# Designing a minibinder against cyclic pyranopterin monophosphate synthase

An arginine stands out from a helix on this target, a probable cyclic pyranopterin monophosphate synthase, offering both a positive charge and a long stem for other side chains to lean on. Small residues sit beside it on the helix, and a strand with acidic side chains runs nearby.

Target sequence: MSEDLTHTDEEGNVQMVDVGDKPDTARRAVARGEIQLQPSTIQSVRDDDIGKGNVLATARVGAVQAVKHTWETIPMCHQIPITNVETDFDLREDRITLEVAVETTGKTGCEMEALEGVTSGLNVIWDMVKAAEKDEDGQYPETSIGEVRVVTKRKRSLQ

The 80-residue starting binder: GKVTAKQMVEVEKILEDLKKKYGLKEREYNKHLLGNYDDKEKAMEAAEKFKEKMIEEYGKVSKEEAEKVYEKIMKVLRAN

All structures and outcomes here are computed, so "stronger" and "weaker" describe predicted interface quality that no experiment has checked.

The arginine is the target's R60, and it begins in salt bridges with the binder's E12 and E26. Replacements always refer to binder residues. Each mutant is made from the current lead, the best design so far, and compared with it.

## Helix 1 and the binder's loop

M8Y replaces a helix 1 methionine that rests against the target's V61 and Q65. The modelled interaction gets weaker, and no reliable pose emerges. A flexible methionine probably fits this surface more easily than a rigid ring.

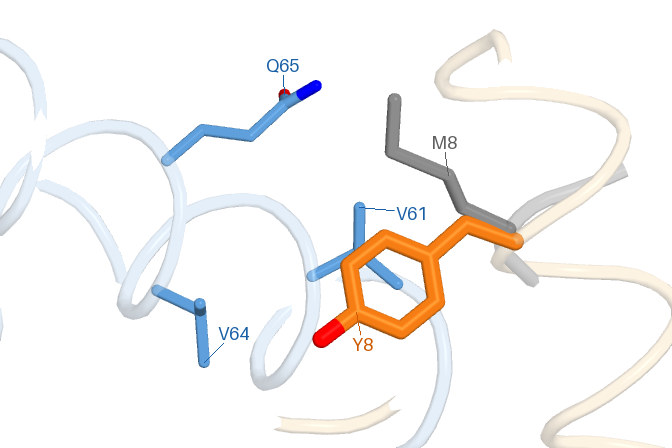
M8Y near target V61, V64 and Q65, with the old side chain in gray, the new one in orange and target residues in blue. Each close-up shows one of several predicted models, with close polar atoms joined by dashes; the text counts only contacts that most of the models share.

D38E lengthens a loop aspartate that forms a salt bridge with target K68. The predicted interaction is essentially unchanged. The glutamate hydrogen-bonds to target H69 instead, and binder K13 loses touch with target N54. One polar contact seems to substitute for another, and the lead keeps D38.

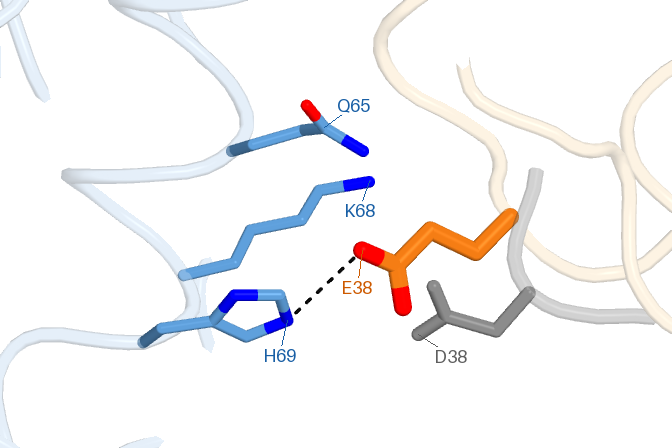
D38E with target Q65, K68 and H69.

K13A trims the helix 1 lysine lying against target N54. This time the modelled interaction gets stronger, and the mutant becomes the current lead. Alanine only grazes N54 and A57, so the benefit may come from removing a long side chain where the helices approach each other.

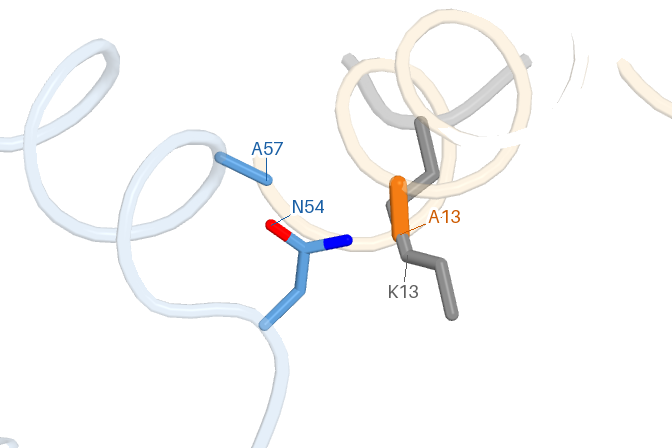
K13A with target N54 and A57.

V9L+E16Q changes a valine nestled against target T58 and V61, along with a glutamate that pairs with R60 in the lead. The predicted interaction is much weaker, with no dependable pose. Crowding by leucine or loss of the charge pair could be responsible.

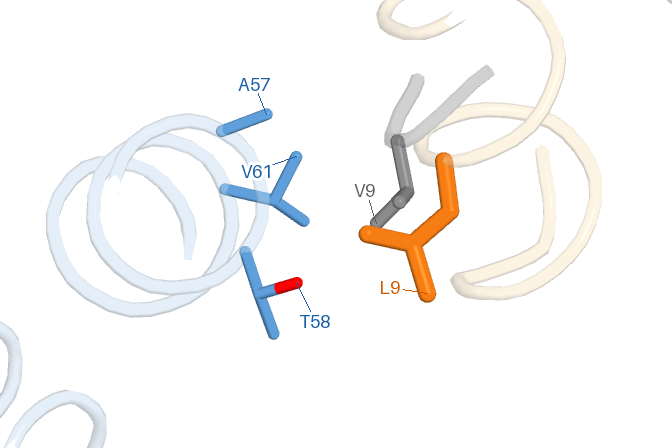
V9L with target A57, T58 and V61.

M8I+N30I alters the methionine on V61 and Q65 and a helix 2 asparagine that only brushes R60. In the model, the interaction gets far weaker. The binder cannot be placed with confidence; a branched residue may suit position 8 poorly, but N30I could matter as much.

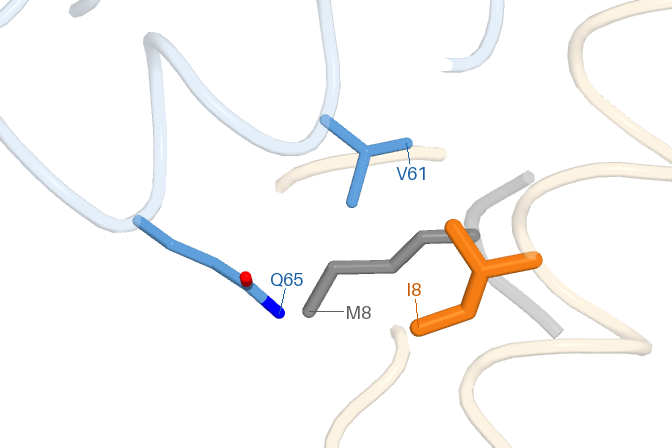
M8I with target V61 and Q65.

A13Q+K53Q replaces the alanine skimming N54 and A57, plus a helix 3 lysine with no lasting target contact. The modelled interaction weakens. Q13 lies against N54 much as lysine did, while Q53 stays off the target. That fits a preference for a small residue at 13, though K53Q may contribute.

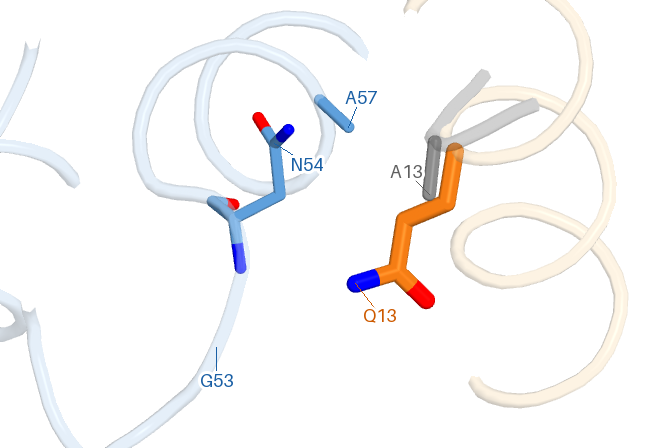
A13Q with target G53, N54 and A57.

## Around R60 and the neighbouring strand

E12Y replaces a glutamate that lies across target A57, R60 and V61 and forms a salt bridge with R60. The result is a weaker predicted interaction. Tyrosine covers the same residues without the salt bridge, while binder M8 loses Q65 and binder L34 loses R60. The ring apparently cannot make up for the charge.

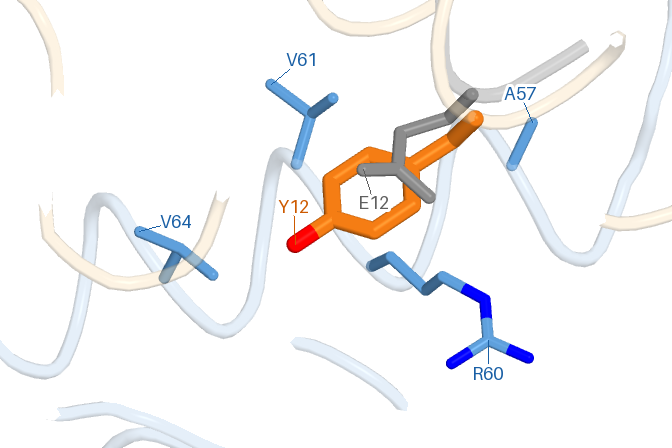
E12Y with target A57, R60, V61 and V64.

E26A removes a helix 2 glutamate that pairs with R60 and both touches and hydrogen-bonds to target T87. The modelled interaction gets weaker. Alanine hardly reaches T87, and binder L34 comes away from target V64. The acid probably helps by tying the target's helix and strand to helix 2.

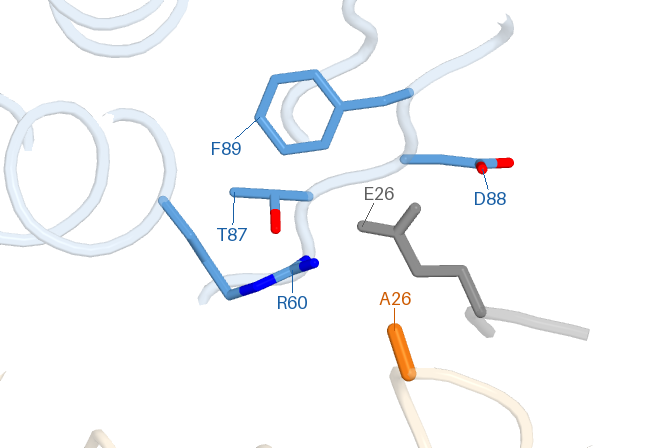
E26A with target R60, T87, D88 and F89.

E12L puts leucine in place of the glutamate spanning A57, R60 and V61. The computed interaction becomes much weaker, leaving no trustworthy pose. As with tyrosine, a nonpolar surface seems a poor substitute for an acid beside R60.

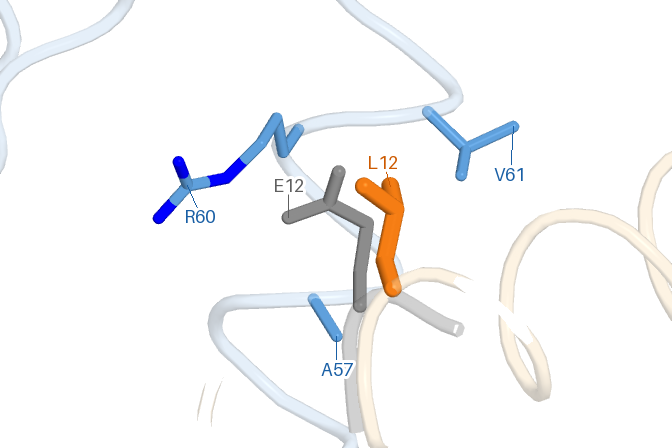
E12L with target A57, R60 and V61.

N30Q extends the asparagine that brushes R60. The modelled interaction holds about steady. Glutamine reaches target E86 and hydrogen-bonds to T87, including its backbone, so the contacts do not explain the lack of gain. N30 stays.

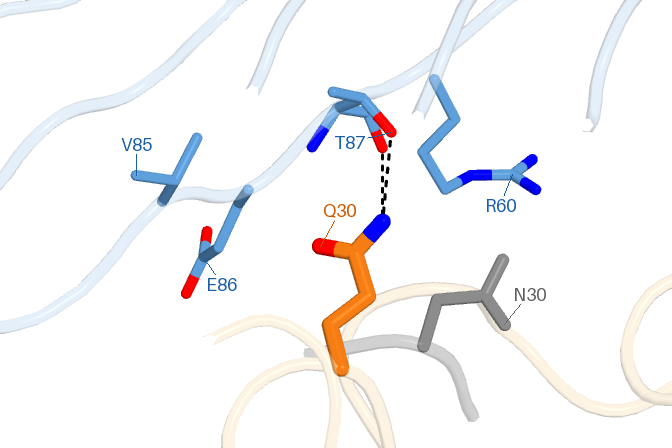
N30Q with target R60, V85, E86 and T87.

E12Y+E16D changes two glutamates that pair with R60, the first also touching A57 and V61. The predicted interaction weakens, as with E12Y alone. D16 keeps its salt bridge, and Y12 again covers its patch without one. Binder V9 gains A57, but M8 loses Q65 and L34 loses R60 and V64. The tyrosine could account for the decline by itself.

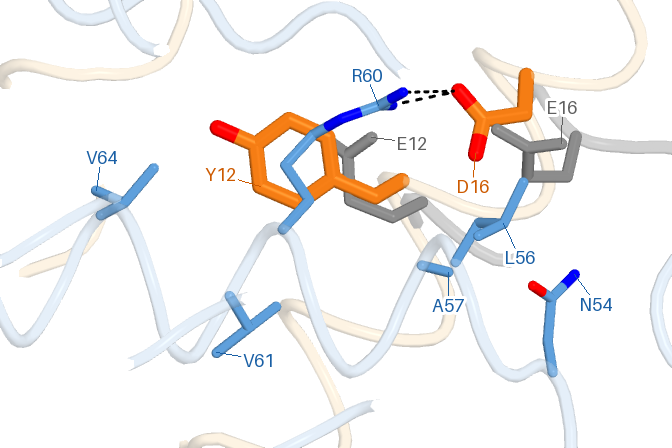
E12Y+E16D with target N54, L56, A57, R60, V61 and V64.

A5L+E26D+L34K changes an alanine just within reach of V61, the glutamate linking R60 and T87, and a loop leucine lying on R60 and V64. The modelled interaction gets stronger, and all three replacements enter the lead. L5 now rests on Q65, while K34 makes only glancing contact with target V85. D26 keeps the R60 salt bridge and hydrogen-bonds to the backbone of target F89, although it also sits against the like-charged D88. Extra packing and the backbone bond are plausible reasons, but no single replacement can take the credit.

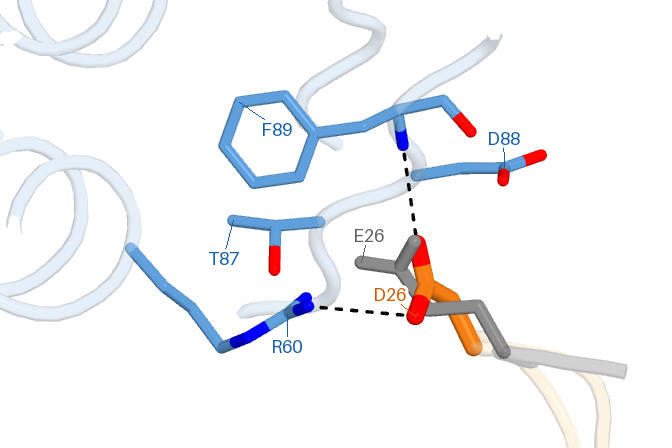
E26D with target R60, T87, D88 and F89.

## The rim of the interface

K6E+K19T changes two helix 1 lysines: K6 has no persistent target contact, and K19 sits near the like-charged R60. The predicted interaction gets much weaker. Neither new residue engages the target, binder E16 loses A57, and D26 loses its bond to the F89 backbone. Removing an apparent repulsion may have disturbed the acids around R60.

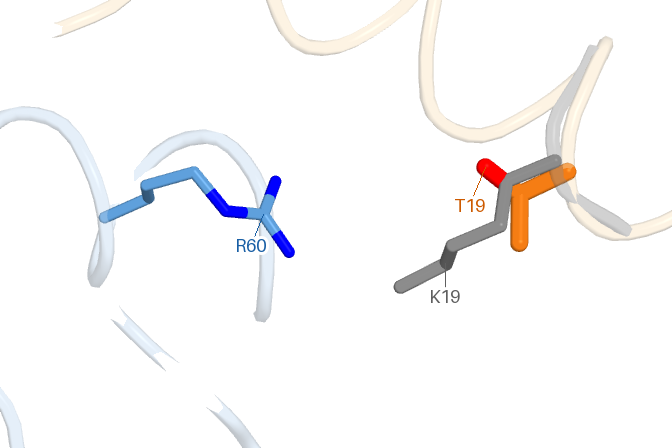
K19T with target R60.

K6E+G35M pairs the same replacement of the non-contacting K6 with one at a loop glycine that skims target K68. Here the modelled interaction strengthens, and both are carried into the lead. Neither E6 nor M35 holds a target contact, but binder K34 gains a hydrogen bond to target N84, while binder R27 loses a salt bridge with D88. The effect looks indirect, perhaps through the shape of the loop. It also makes K19T the likelier cause of the previous mutant's decline.

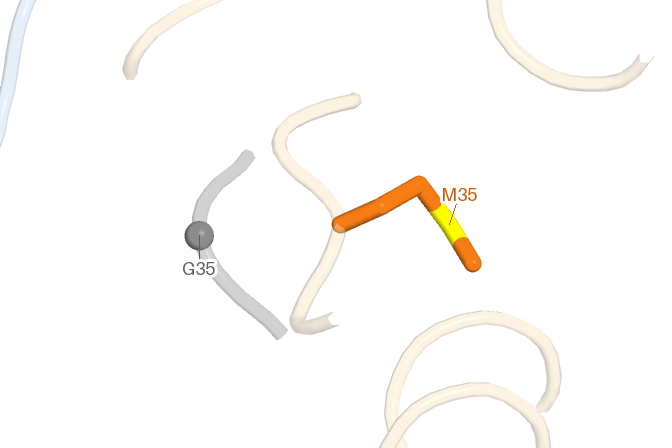
G35M, with the old binder laid onto the new pose and no target residue close enough to draw.

## The helix and strand contacts in the current lead

A13F+E16D+K20R changes the alanine now resting on N54, the glutamate that touches N54 and A57 and pairs with R60, and a lysine bonded to the backbone of target R46. The computed interaction is far weaker. The pose shifts: F13 still meets N54, but D16 only grazes target L56, and R20 only grazes D48. Binder D17 moves away from the like-charged D48, N30 loses E86, and K34 loses N84. A bulky ring at 13 may push the binder out of register, though the other replacements could share the blame.

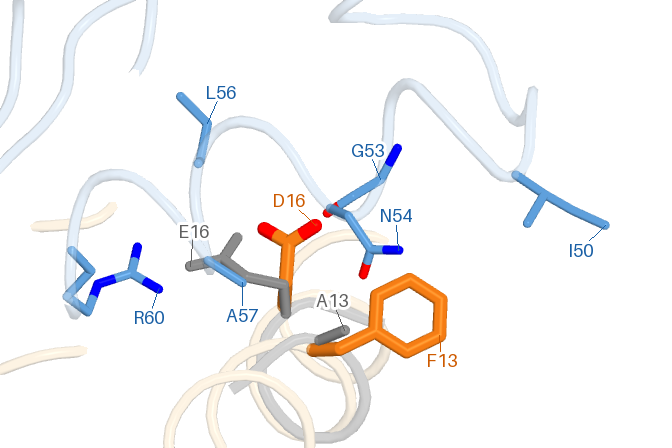
A13F and E16D with target I50, G53, N54, L56, A57 and R60.

E16F+D17S+D26A removes three acids: E16 and D26 both pair with R60, D26 also bonds to the F89 backbone, and D17 lies near D48. The modelled interaction gets much weaker. F16 settles on L56, while S17 and A26 hold no contact. Binder R27 gains a salt bridge with E86, but K34 loses N84, and K19 leaves R60's vicinity. Losing both salt bridges to R60 probably outweighs any relief from repulsion.

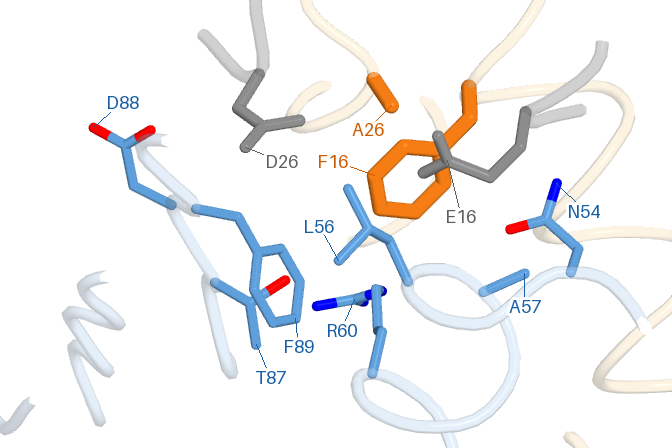
E16F and D26A with target N54, L56, A57, R60, T87, D88 and F89.

E12Q+D26R changes E12, which in this lead touches A57 and V61 without a salt bridge, and the aspartate linking R60 to the strand. A much weaker interaction is predicted. Q12 keeps its neighbours and hydrogen-bonds to R60, but R26 merely lies against D88. E16 also loses N54, and D38 loses K68. Putting a positive charge where R60 had an acidic partner is a likely cause, though it is not tested alone.

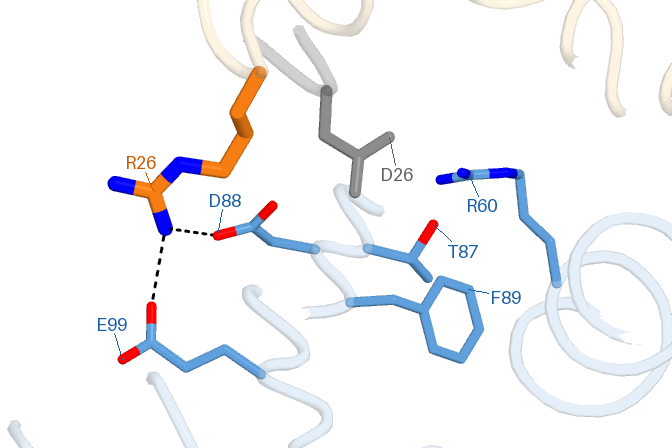
D26R with target R60, T87, D88, F89 and E99.

N30F replaces an asparagine that now touches E86 and hydrogen-bonds to the T87 backbone. The modelled interaction weakens sharply. Phenylalanine finds no stable contact, and K34 loses its bond to N84. Since glutamine was tolerated earlier, this spot seems to favor an amide that can bond to the strand.

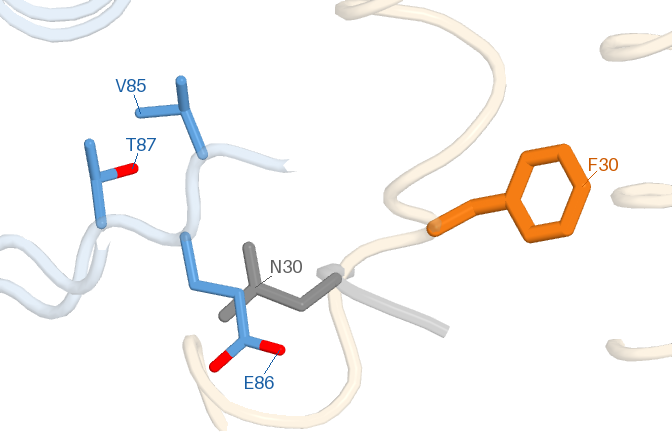
N30F with target V85, E86 and T87.

E12D+E16Q shortens the acid on A57 and V61 and neutralizes the one that touches N54 and A57 and pairs with R60. The predicted interaction gets far weaker, and no credible pose remains. Both mutants containing E16Q end this way, which suggests that its charge matters, although each carries a second replacement.

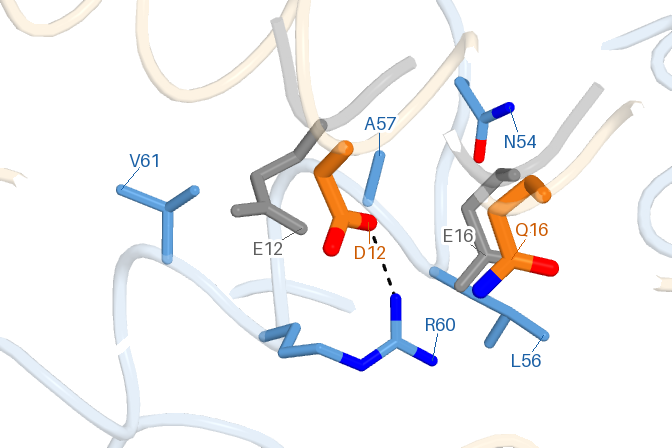
E12D+E16Q with target N54, L56, A57, R60 and V61.

## What the target wants from a binder

The best design is A5L+K6E+K13A+E26D+L34K+G35M. Its modelled interaction is much stronger than that of the starting binder, and its interface is predicted with confidence.

Final sequence: GKVTLEQMVEVEAILEDLKKKYGLKDREYNKHLKMNYDDKEKAMEAAEKFKEKMIEEYGKVSKEEAEKVYEKIMKVLRAN

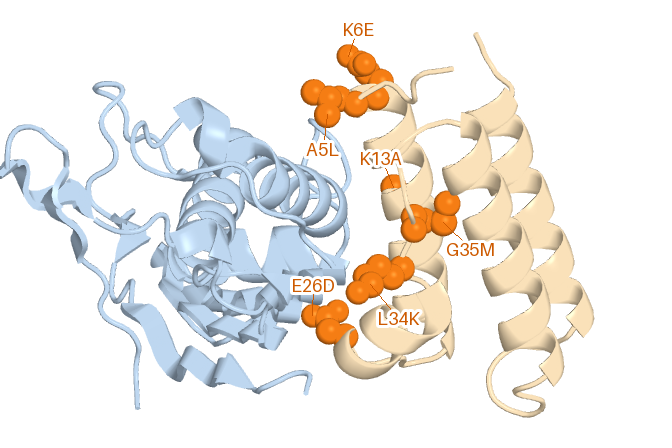
The whole final complex, with the target in pale blue, the binder in pale orange and side chains that differ from the start as orange spheres.

The predictions favor acids around target R60. Binder E16 and D26 form the salt bridges, and Y29 leans on the arginine. Position 12 does best as glutamate, even though its final contacts are with A57 and V61.

Along the target's helix, they favor moderately sized nonpolar residues, with binder L5, M8 and V9 covering T58, V61 and Q65, and a small alanine at 13 facing N54. Along the strand they favor hydrogen bonding: binder D26 to the F89 backbone, N30 to the T87 backbone, and K34 to N84 and the V85 backbone. At the edges, binder K20 bonds to the R46 backbone and D38 pairs with K68, though glutamate at 38 does about as well.

The models argue against aromatic rings at 8, 12 and 30, leucine at 12, and loss of the acid at 26. Less certainly, because those replacements came in combinations, they disfavor bulk at 13 and a neutral residue at 16. Be cautious, too, about tidying away like-charge neighbours such as binder D17 and K19: the mutants that replaced them, alongside other changes, both have much weaker predicted interactions.